Designing a minibinder against a YdhG-like protein

The target is a YdhG-like domain-containing protein from Pseudomonadota, and the binder is a 65-residue minibinder with two helices joined by a loop.

Target sequence: MTPSEKIDALIAGLDDWRGPMMTRVRDTINGADPEIVEDWKWMGSPTWYRDGLIAVGDPHKAKIKITFAQGAKLDDPKGLFNGKDTGATRRSIDIFEGDTLDEAGLADLVRTAIAFNLTALKKNVGKTKSVKS

Starting binder: SEEERQELKNIVREIVRKIFQPLFDAIREYQEENDEESDEAADALEALQILYESFIEAIDAYFDQ

Modelled complex:
């Protein structure tokens, strides 16, 4: 199965609000930039790449967690990062049942992450690239 | 036969995937339960991924020689 097919299967296996919400998150991320590539990492996690890891989208039992790999270093003018992350790099968006998705805000944040990857992150690139050509 | 070699290669690769899957699952469950400390779990996932890939590379090198 391709990474996108694995993501399809993950979403199809979600029998509750997380299924439709994961689809909206996925479409929003992919729609932000035509060069974004989907991948499947760590045998269970949807991931999105453009010149480095942008985000990880994990459906948890009670929420969806969208983790931005360099989130602590990104401008977040709308305050979308609401996760409990306290580290130096990662920040996350936690989406709960009944929440609405700020699609425009998410897309802007994705583009901000891409801009970071294109400029600042390239000095530190040495990690496994999950994009398949 | 070449067919038998490829079948055995695929069997061994699948065994390795089945061994590693629960390790990845356990670390992700830890991440879910420990929101504040997700960087440590992310590092563990990456280290485990490197190890898994090294096993697969060794298998492929053996069977494709």
């Amino acid at each position: 199965m391709t990474p996108s097919e694995k993501i399809d299967a993950l979403i199809a296996g979600l029998d509750d609000w997380r299924g439709p919400m994961m689809t909206r998150v996925r479409d929003t991320i992919n729609g932000a930039d035509p060069e974004i590539v989907e991948d499947w990492k760590w045998m269970g996690s949807p991931t999105w790449y453009r010149d480095g890891l942008i985000a990880v989208g994990d459906p948890h039992k009670a929420k969806i967690k969208i983790t931005f790999a360099q989130g602590a270093k990104l401008d977040d003018p709308k305050g979308l990062f609401n996760g409990k992350d306290t580290g130096a790099t990662r920040r996350s968006i936690d989406i709960f049942e009944g929440d609405t998705l700020d699609e425009a805000g998410l897309a802007d944040l994705v583009r901000t992450a891409i801009a970071f990857n294109l400029t600042a992150l390239k000095k530190n690139v040495g990690k496994t690239k999950s994009v398949k050509s | 036969s070449e067919e038998e070699r490829q079948e055995l290669k695929n069997i061994v690769r699948e065994i390795v995937r089945k061994i590693f899957q629960p390790l990845f699952d356990a670390i992700r469950e830890y991440q879910e339960e420990n929101d504040e400390e997700s960087d440590e779990a992310a590092d563990a996932l990456e280290a485990l991924q490197i190890l898994y890939e090294s096993f697969i590379e060794a298998i492929d090198a053996y069977f494709d020689q």

The site spans several strands and loops of the target. It offers a hydrophobic patch at W42 and M43, a polar surface that includes D58, H60, K63 and K65, and a loop running from G83 to R90. Every structure and every shift in binding described here is predicted, not measured.

Each design alters the baseline, the best binder so far, and its changes are kept only if it improves on that baseline. From here on, target residues are labelled as such, and all others belong to the binder.

Q: What does L45→R + E46→N do in helix 2?

A: Predicted binding stays about the same, so the baseline stands. R45 lies against target W42 as the leucine did, and N46 keeps the hydrogen bond to that tryptophan. Arginine's long carbon stem may substitute for leucine, although its charge ends up near target R90.

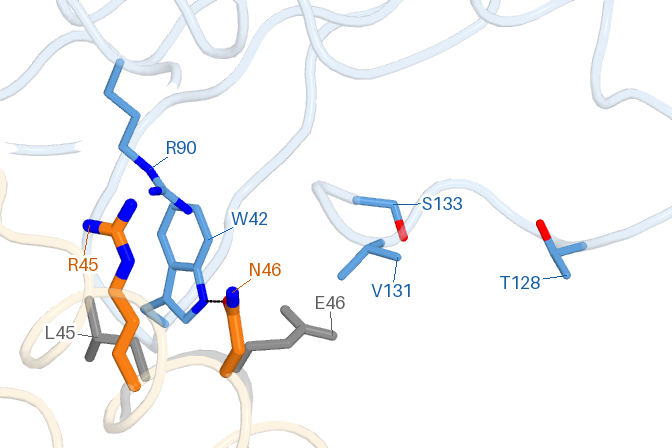
L45→R + E46→N near target W42 and R90, with old side chains in gray, new ones in orange and target residues in blue. Dashes in these pictures mark polar contacts in a single prediction; the discussion ignores those that don't recur across predictions.

Q: How does E32→L + Y52→L, with a change in each helix, fare?

A: The calculation disfavors it. L32 still touches target H60, but leucine cannot make the glutamate's hydrogen bond to the backbone of target K61. L52 stays against target M43, while R28 loses contact with target G44. The missing polar bond may matter, though the smaller side chain at 52 could share the blame.

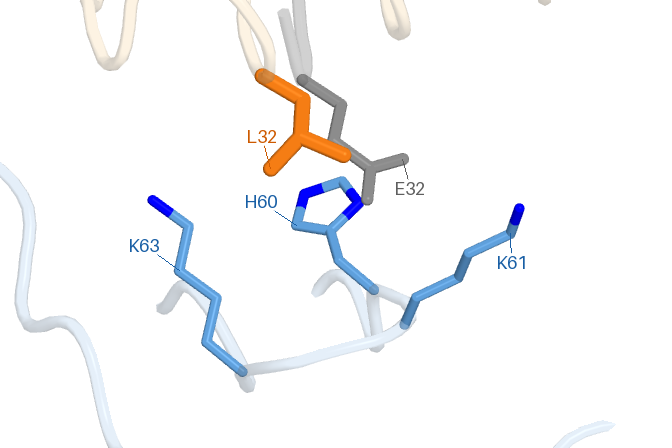
E32→L beside target H60, K61 and K63.

Q: What follows from S38→E + L45→P in helix 2?

A: This design is predicted to diminish binding. Neither serine nor glutamate at 38 holds a lasting contact, P45 still meets target W42, and D39 even gains a hydrogen bond to the backbone of target A88. The contacts do not explain the loss, but proline's tendency to disrupt helices might.

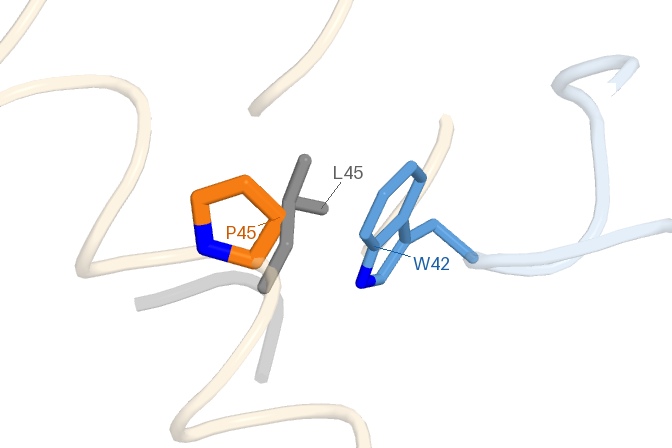
L45→P next to target W42.

Q: What happens when R17→E reverses a charge in helix 1?

A: The prediction is essentially unmoved, and the baseline keeps R17. Both side chains rest on target M43, which suggests that this contact uses their carbon stems and cares little about the charge at the tip.

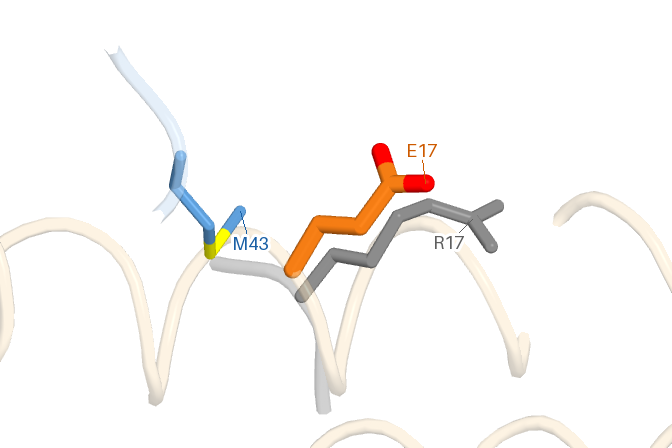
R17→E next to target M43.

Q: How about R17→L + E36→Y, in helix 1 and the loop?

A: The pair is strongly disfavored by the calculation. L17 only grazes target M43, where arginine was well seated. Position 36 trades glancing contacts with target K84 and T86 for an equally faint one with target K65. R28 gains hydrogen bonds to target G44 and S45, apparently without making up the difference. Neither change can be singled out.

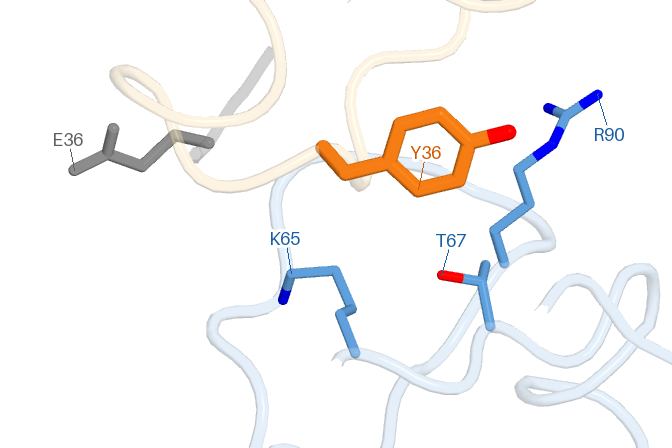
E36→Y near target K65, T67 and R90, with the old binder laid onto the new pose.

Q: What does Q31→K + S38→Q do on either side of the loop?

A: It is predicted to boost binding and becomes the baseline. Neither original residue had a stable partner. Now K31 forms a salt bridge with target D58, and Q38 lies against target K65 and D85. R28 also picks up target S45 and D58, and E32 bonds to the backbone of target A62. The longer side chains plausibly reach polar surface that was going unused.

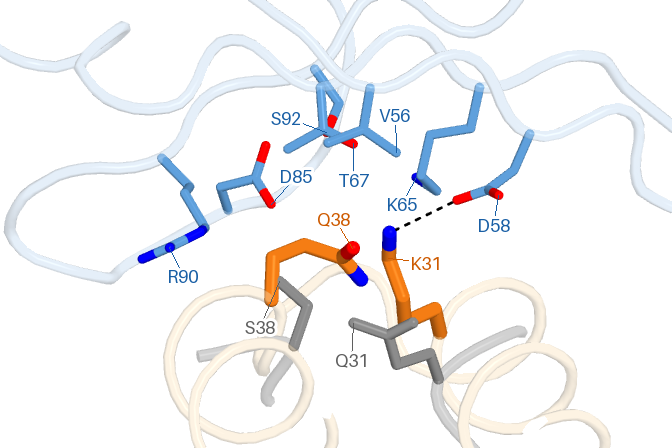
Q31→K + S38→Q among target D58, K65, T67, D85 and R90.

Q: What is the effect of Q21→S + R28→G in helix 1?

A: Predicted binding diminishes sharply, and the binder sits differently. Q21 touched target M43 and bonded to its backbone, whereas S21 touches target W42. Glycine gives up all of R28's contacts, including hydrogen bonds to target S45 and the backbone of target W42 and M43. It may loosen the helix as well.

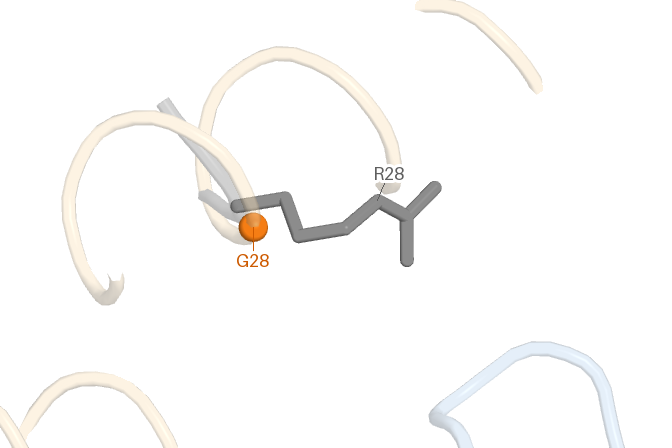
R28→G, with the old binder laid onto the new pose and no target residue close enough to draw.

Q: And R28→N + Q49→F, across the two helices?

A: The calculation heavily disfavors this design and finds no reliable placement for it, so only the old contacts offer clues. Asparagine is probably too short to span R28's partners, and phenylalanine's side chain cannot replace Q49's hydrogen bond to the backbone of target W42.

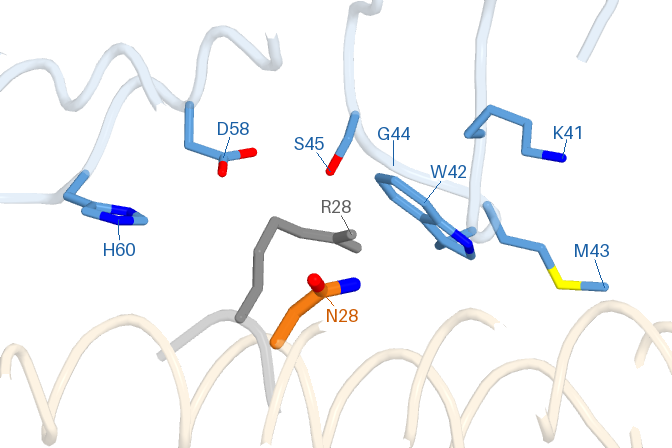
R28→N with target W42, M43, G44, S45 and D58.

Q: What does D39→I do near the start of helix 2?

A: This single change is predicted to diminish binding greatly. D39 hydrogen-bonds to the backbone of target A88, T89 and R90 and forms a salt bridge with that arginine. Isoleucine merely touches target G87, and R28 and E32 lose contacts too. A new salt bridge from D43 to target R90 does not compensate. This target loop appears to want a carboxylate that can accept its hydrogen bonds.

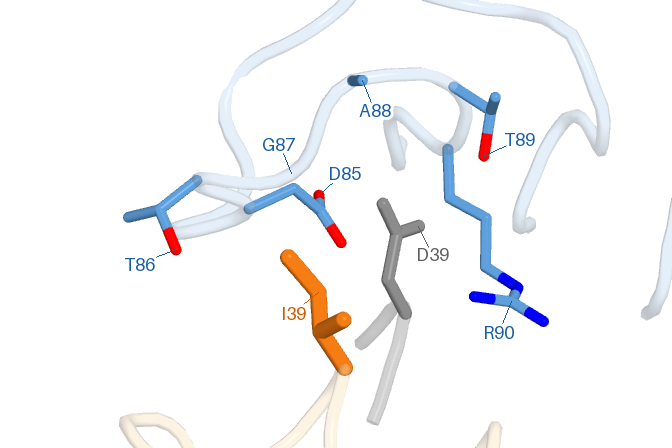
D39→I against the target loop from D85 to R90.

Q: How does F24→A + D35→E, in helix 1 and the loop, turn out?

A: It is strongly disfavored by the calculation, which yields no trustworthy complex. In the baseline, F24 covers target W42 and M43, while D35 pairs with target K63 and K65. Alanine removes a large hydrophobic surface and glutamate moves the charge outward, so either could contribute.

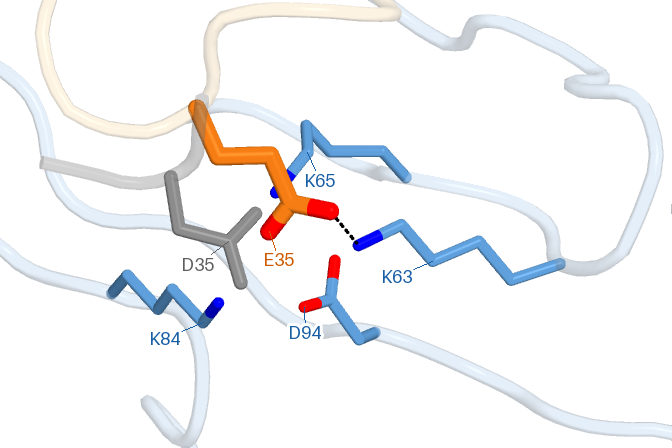
D35→E near target K63, K65, K84 and D94.

Q: What comes of R28→K + D39→E, which preserves both charges?

A: It is predicted to diminish binding. K28 retains only the hydrogen bond to the backbone of target W42, and K31 loses its salt bridge to target D58. E39 keeps most of the aspartate's contacts but misses target A88, while D43 and E46 gain salt bridges to target R90. Shape seems to count alongside charge, since lysine lacks arginine's broad bonding head and glutamate is longer than aspartate.

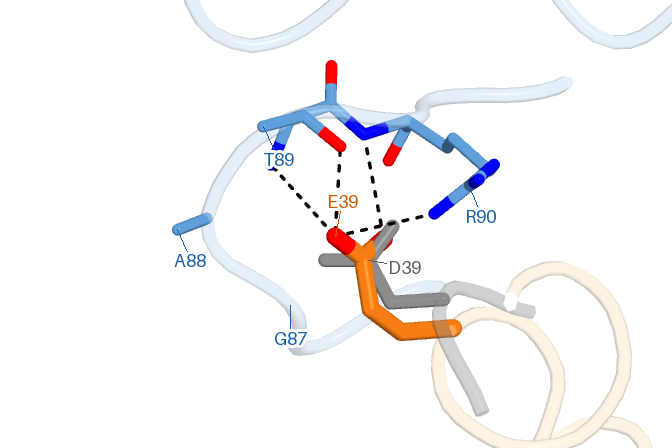
D39→E beside target G87, A88, T89 and R90.

Q: What about R17→L + D35→R, in helix 1 and the loop?

A: Computed binding falls steeply, with no dependable bound arrangement. D35 had salt bridges to target K63 and K65, and those lysines would probably repel an arginine. L17 also appeared in an earlier, strongly disfavored design, however, so the charge reversal cannot take all the blame.

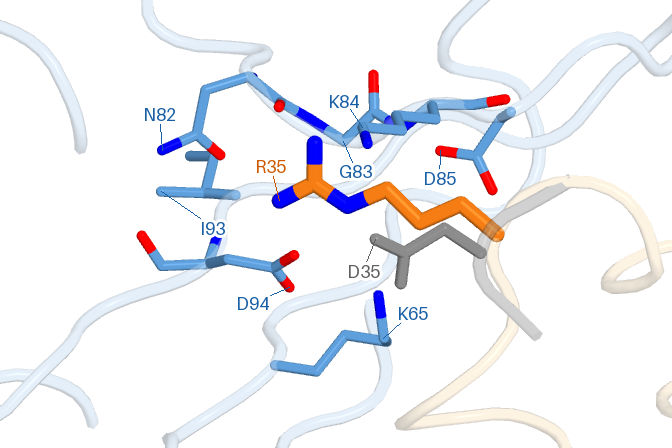
D35→R near target K65, K84, D85 and D94, with the variant laid onto the earlier design's pose.

Q: How does helix 1 take R17→V + D25→P?

A: The calculation disfavors it by a wide margin. V17 only brushes target M43, P25 loses the aspartate's faint contact with it, and Q21 lets go of it as well. Proline lacks the backbone hydrogen that a helix needs, so it may distort this whole stretch.

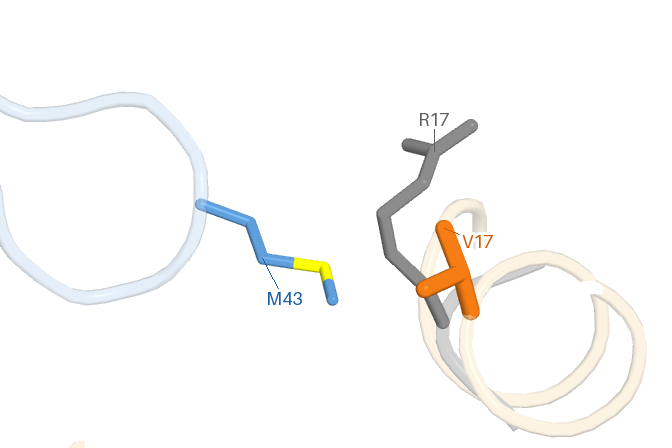
R17→V next to target M43.

Q: What does R17→V + E32→N do in the same helix?

A: The calculation favors it, and both changes enter the baseline. V17 rests on target M43 as arginine did, which points to proline as the previous design's likelier problem. N32 stays against target H60 and swaps bonds to the backbone of target K61 and A62 for an added hydrogen bond to target K63. R28 takes over the salt bridge to target D58 from K31, which now bonds to target T67, while F20 and R28 lose contacts with target M43. A shorter, neutral amide may let this polar cluster settle better.

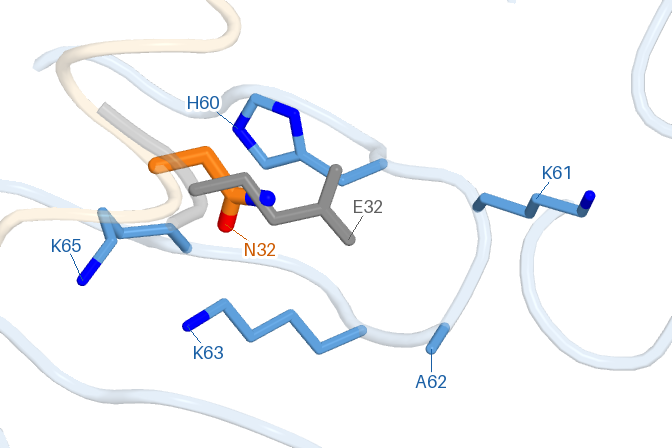
E32→N among target H60, K61, A62 and K63.

Q: Where does D35→E + Y52→F, in the loop and helix 2, lead?

A: It is predicted to diminish binding. The salt bridge at 35 moves from target K65 to target K63, N32 loses its backbone bond to that lysine, and R28 comes off target H60. F52 meets target M43 just as tyrosine did, so the longer acid is the likelier cause, though it is not tested alone.

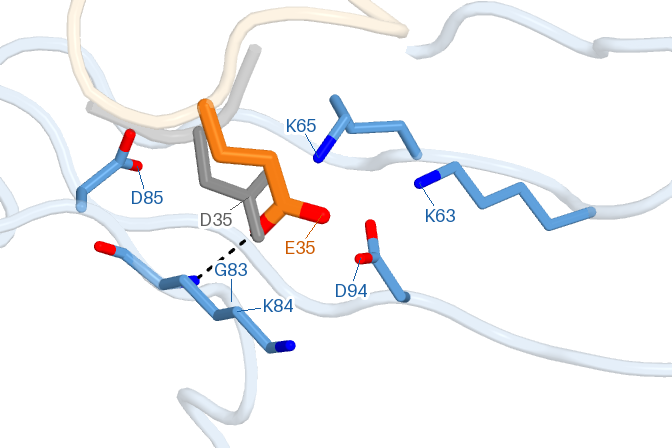
D35→E among target K63, K65, G83, K84, D85 and D94.

Q: What is the result of N32→E + D35→E, where helix 1 meets the loop?

A: This design is disfavored by the calculation. E32 returns to the backbone of target K61 and gives up target K63, which E35 again takes in place of target K65. The salt bridge to target D58 passes from R28 back to K31. The shorter side chains seem to fit this region better.

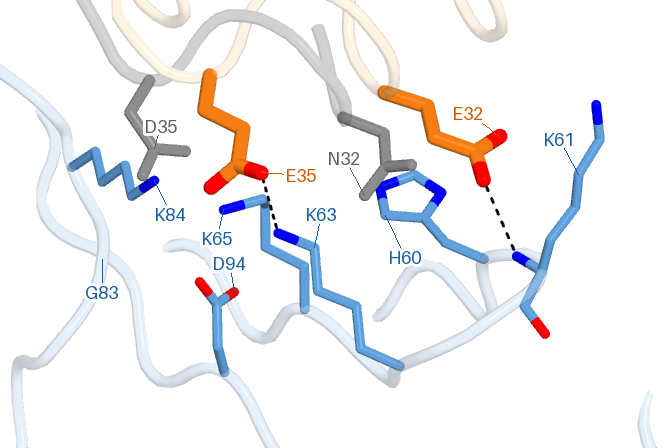
N32→E + D35→E near target H60, K61, K63, K65 and K84.

Q: What does E46→D do in helix 2?

A: It is predicted to boost binding and joins the baseline. D46 keeps the glutamate's salt bridge to target K41 and hydrogen bond to target W42, and K31 gains a contact with that tryptophan. The contacts at 46 do not explain the gain, but a shorter side chain may sacrifice less freedom to make the same bonds.

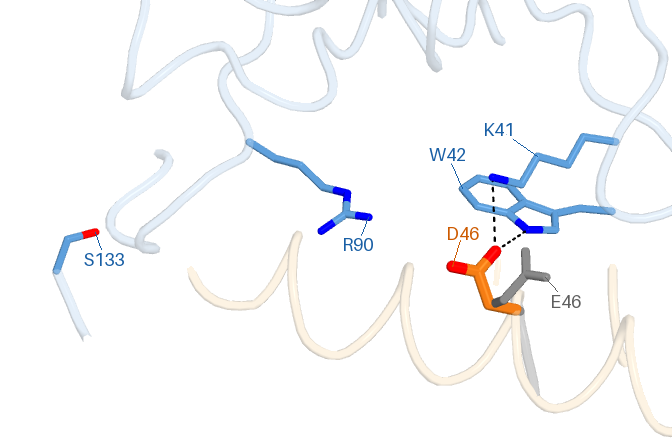
E46→D beside target K41, W42 and R90.

Q: How does V17→E fare in helix 1?

A: Predicted binding is about level, so V17 stays. Glutamate leans on target M43 as valine does, and R28 regains a hydrogen bond to that residue's backbone. Since glutamate matches both arginine and valine here, the earlier gain from R17→V + E32→N probably owes more to N32.

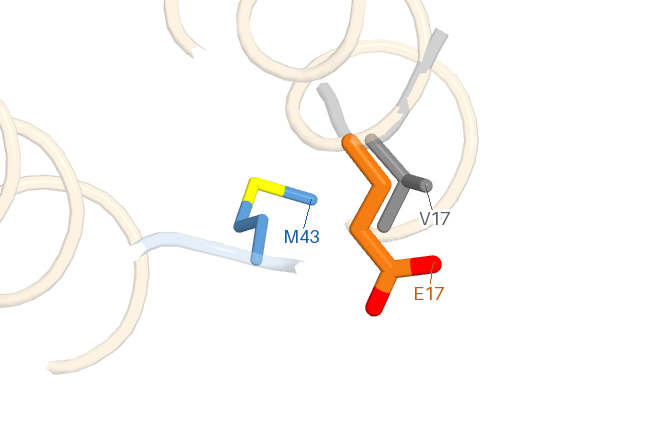
V17→E next to target M43.

The best design overall carries R17→V + Q31→K + E32→N + S38→Q + E46→D. The calculation favors it far above the start and models its interface with confidence.

Final binder: SEEERQELKNIVREIVVKIFQPLFDAIREYKNENDEEQDEAADALDALQILYESFIEAIDAYFDQ

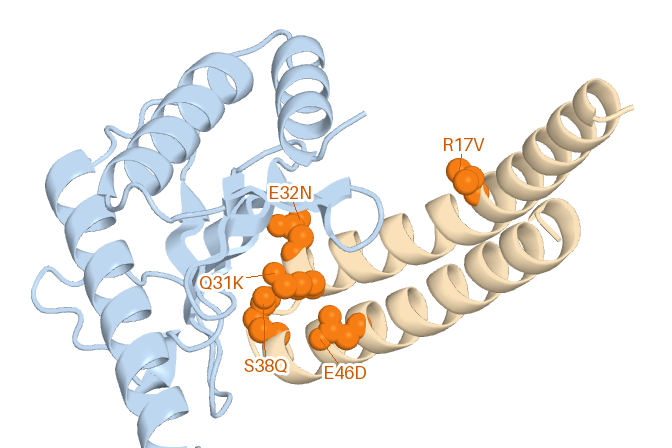
The whole final complex, with the target in pale blue, the binder in pale orange and the side chains that differ from the start as orange spheres.

The predictions favor a binder that surrounds target W42 and M43 with hydrophobic side chains, here F24, A42, L45 and Y52, while the amides of Q21 and Q49 bond to the target backbone. Around that patch, they favor arginine at 28 to reach target W42, S45 and D58, and aspartates at 35, 39 and 46 to meet target K65, R90 and K41 respectively. Single changes support D39 and D46 directly. The evidence for R28 and D35, as for lysine at 31 and amides at 32 and 38, comes from paired changes. Position 17 accepts arginine, glutamate or valine.

The predictions argue against a hydrophobic residue at 39, longer acids in place of those aspartates and smaller side chains at 24 or 28. Designs with a positive charge at 35, leucine at 17 or proline within a helix are also disfavored, though each of these is seen only alongside another change.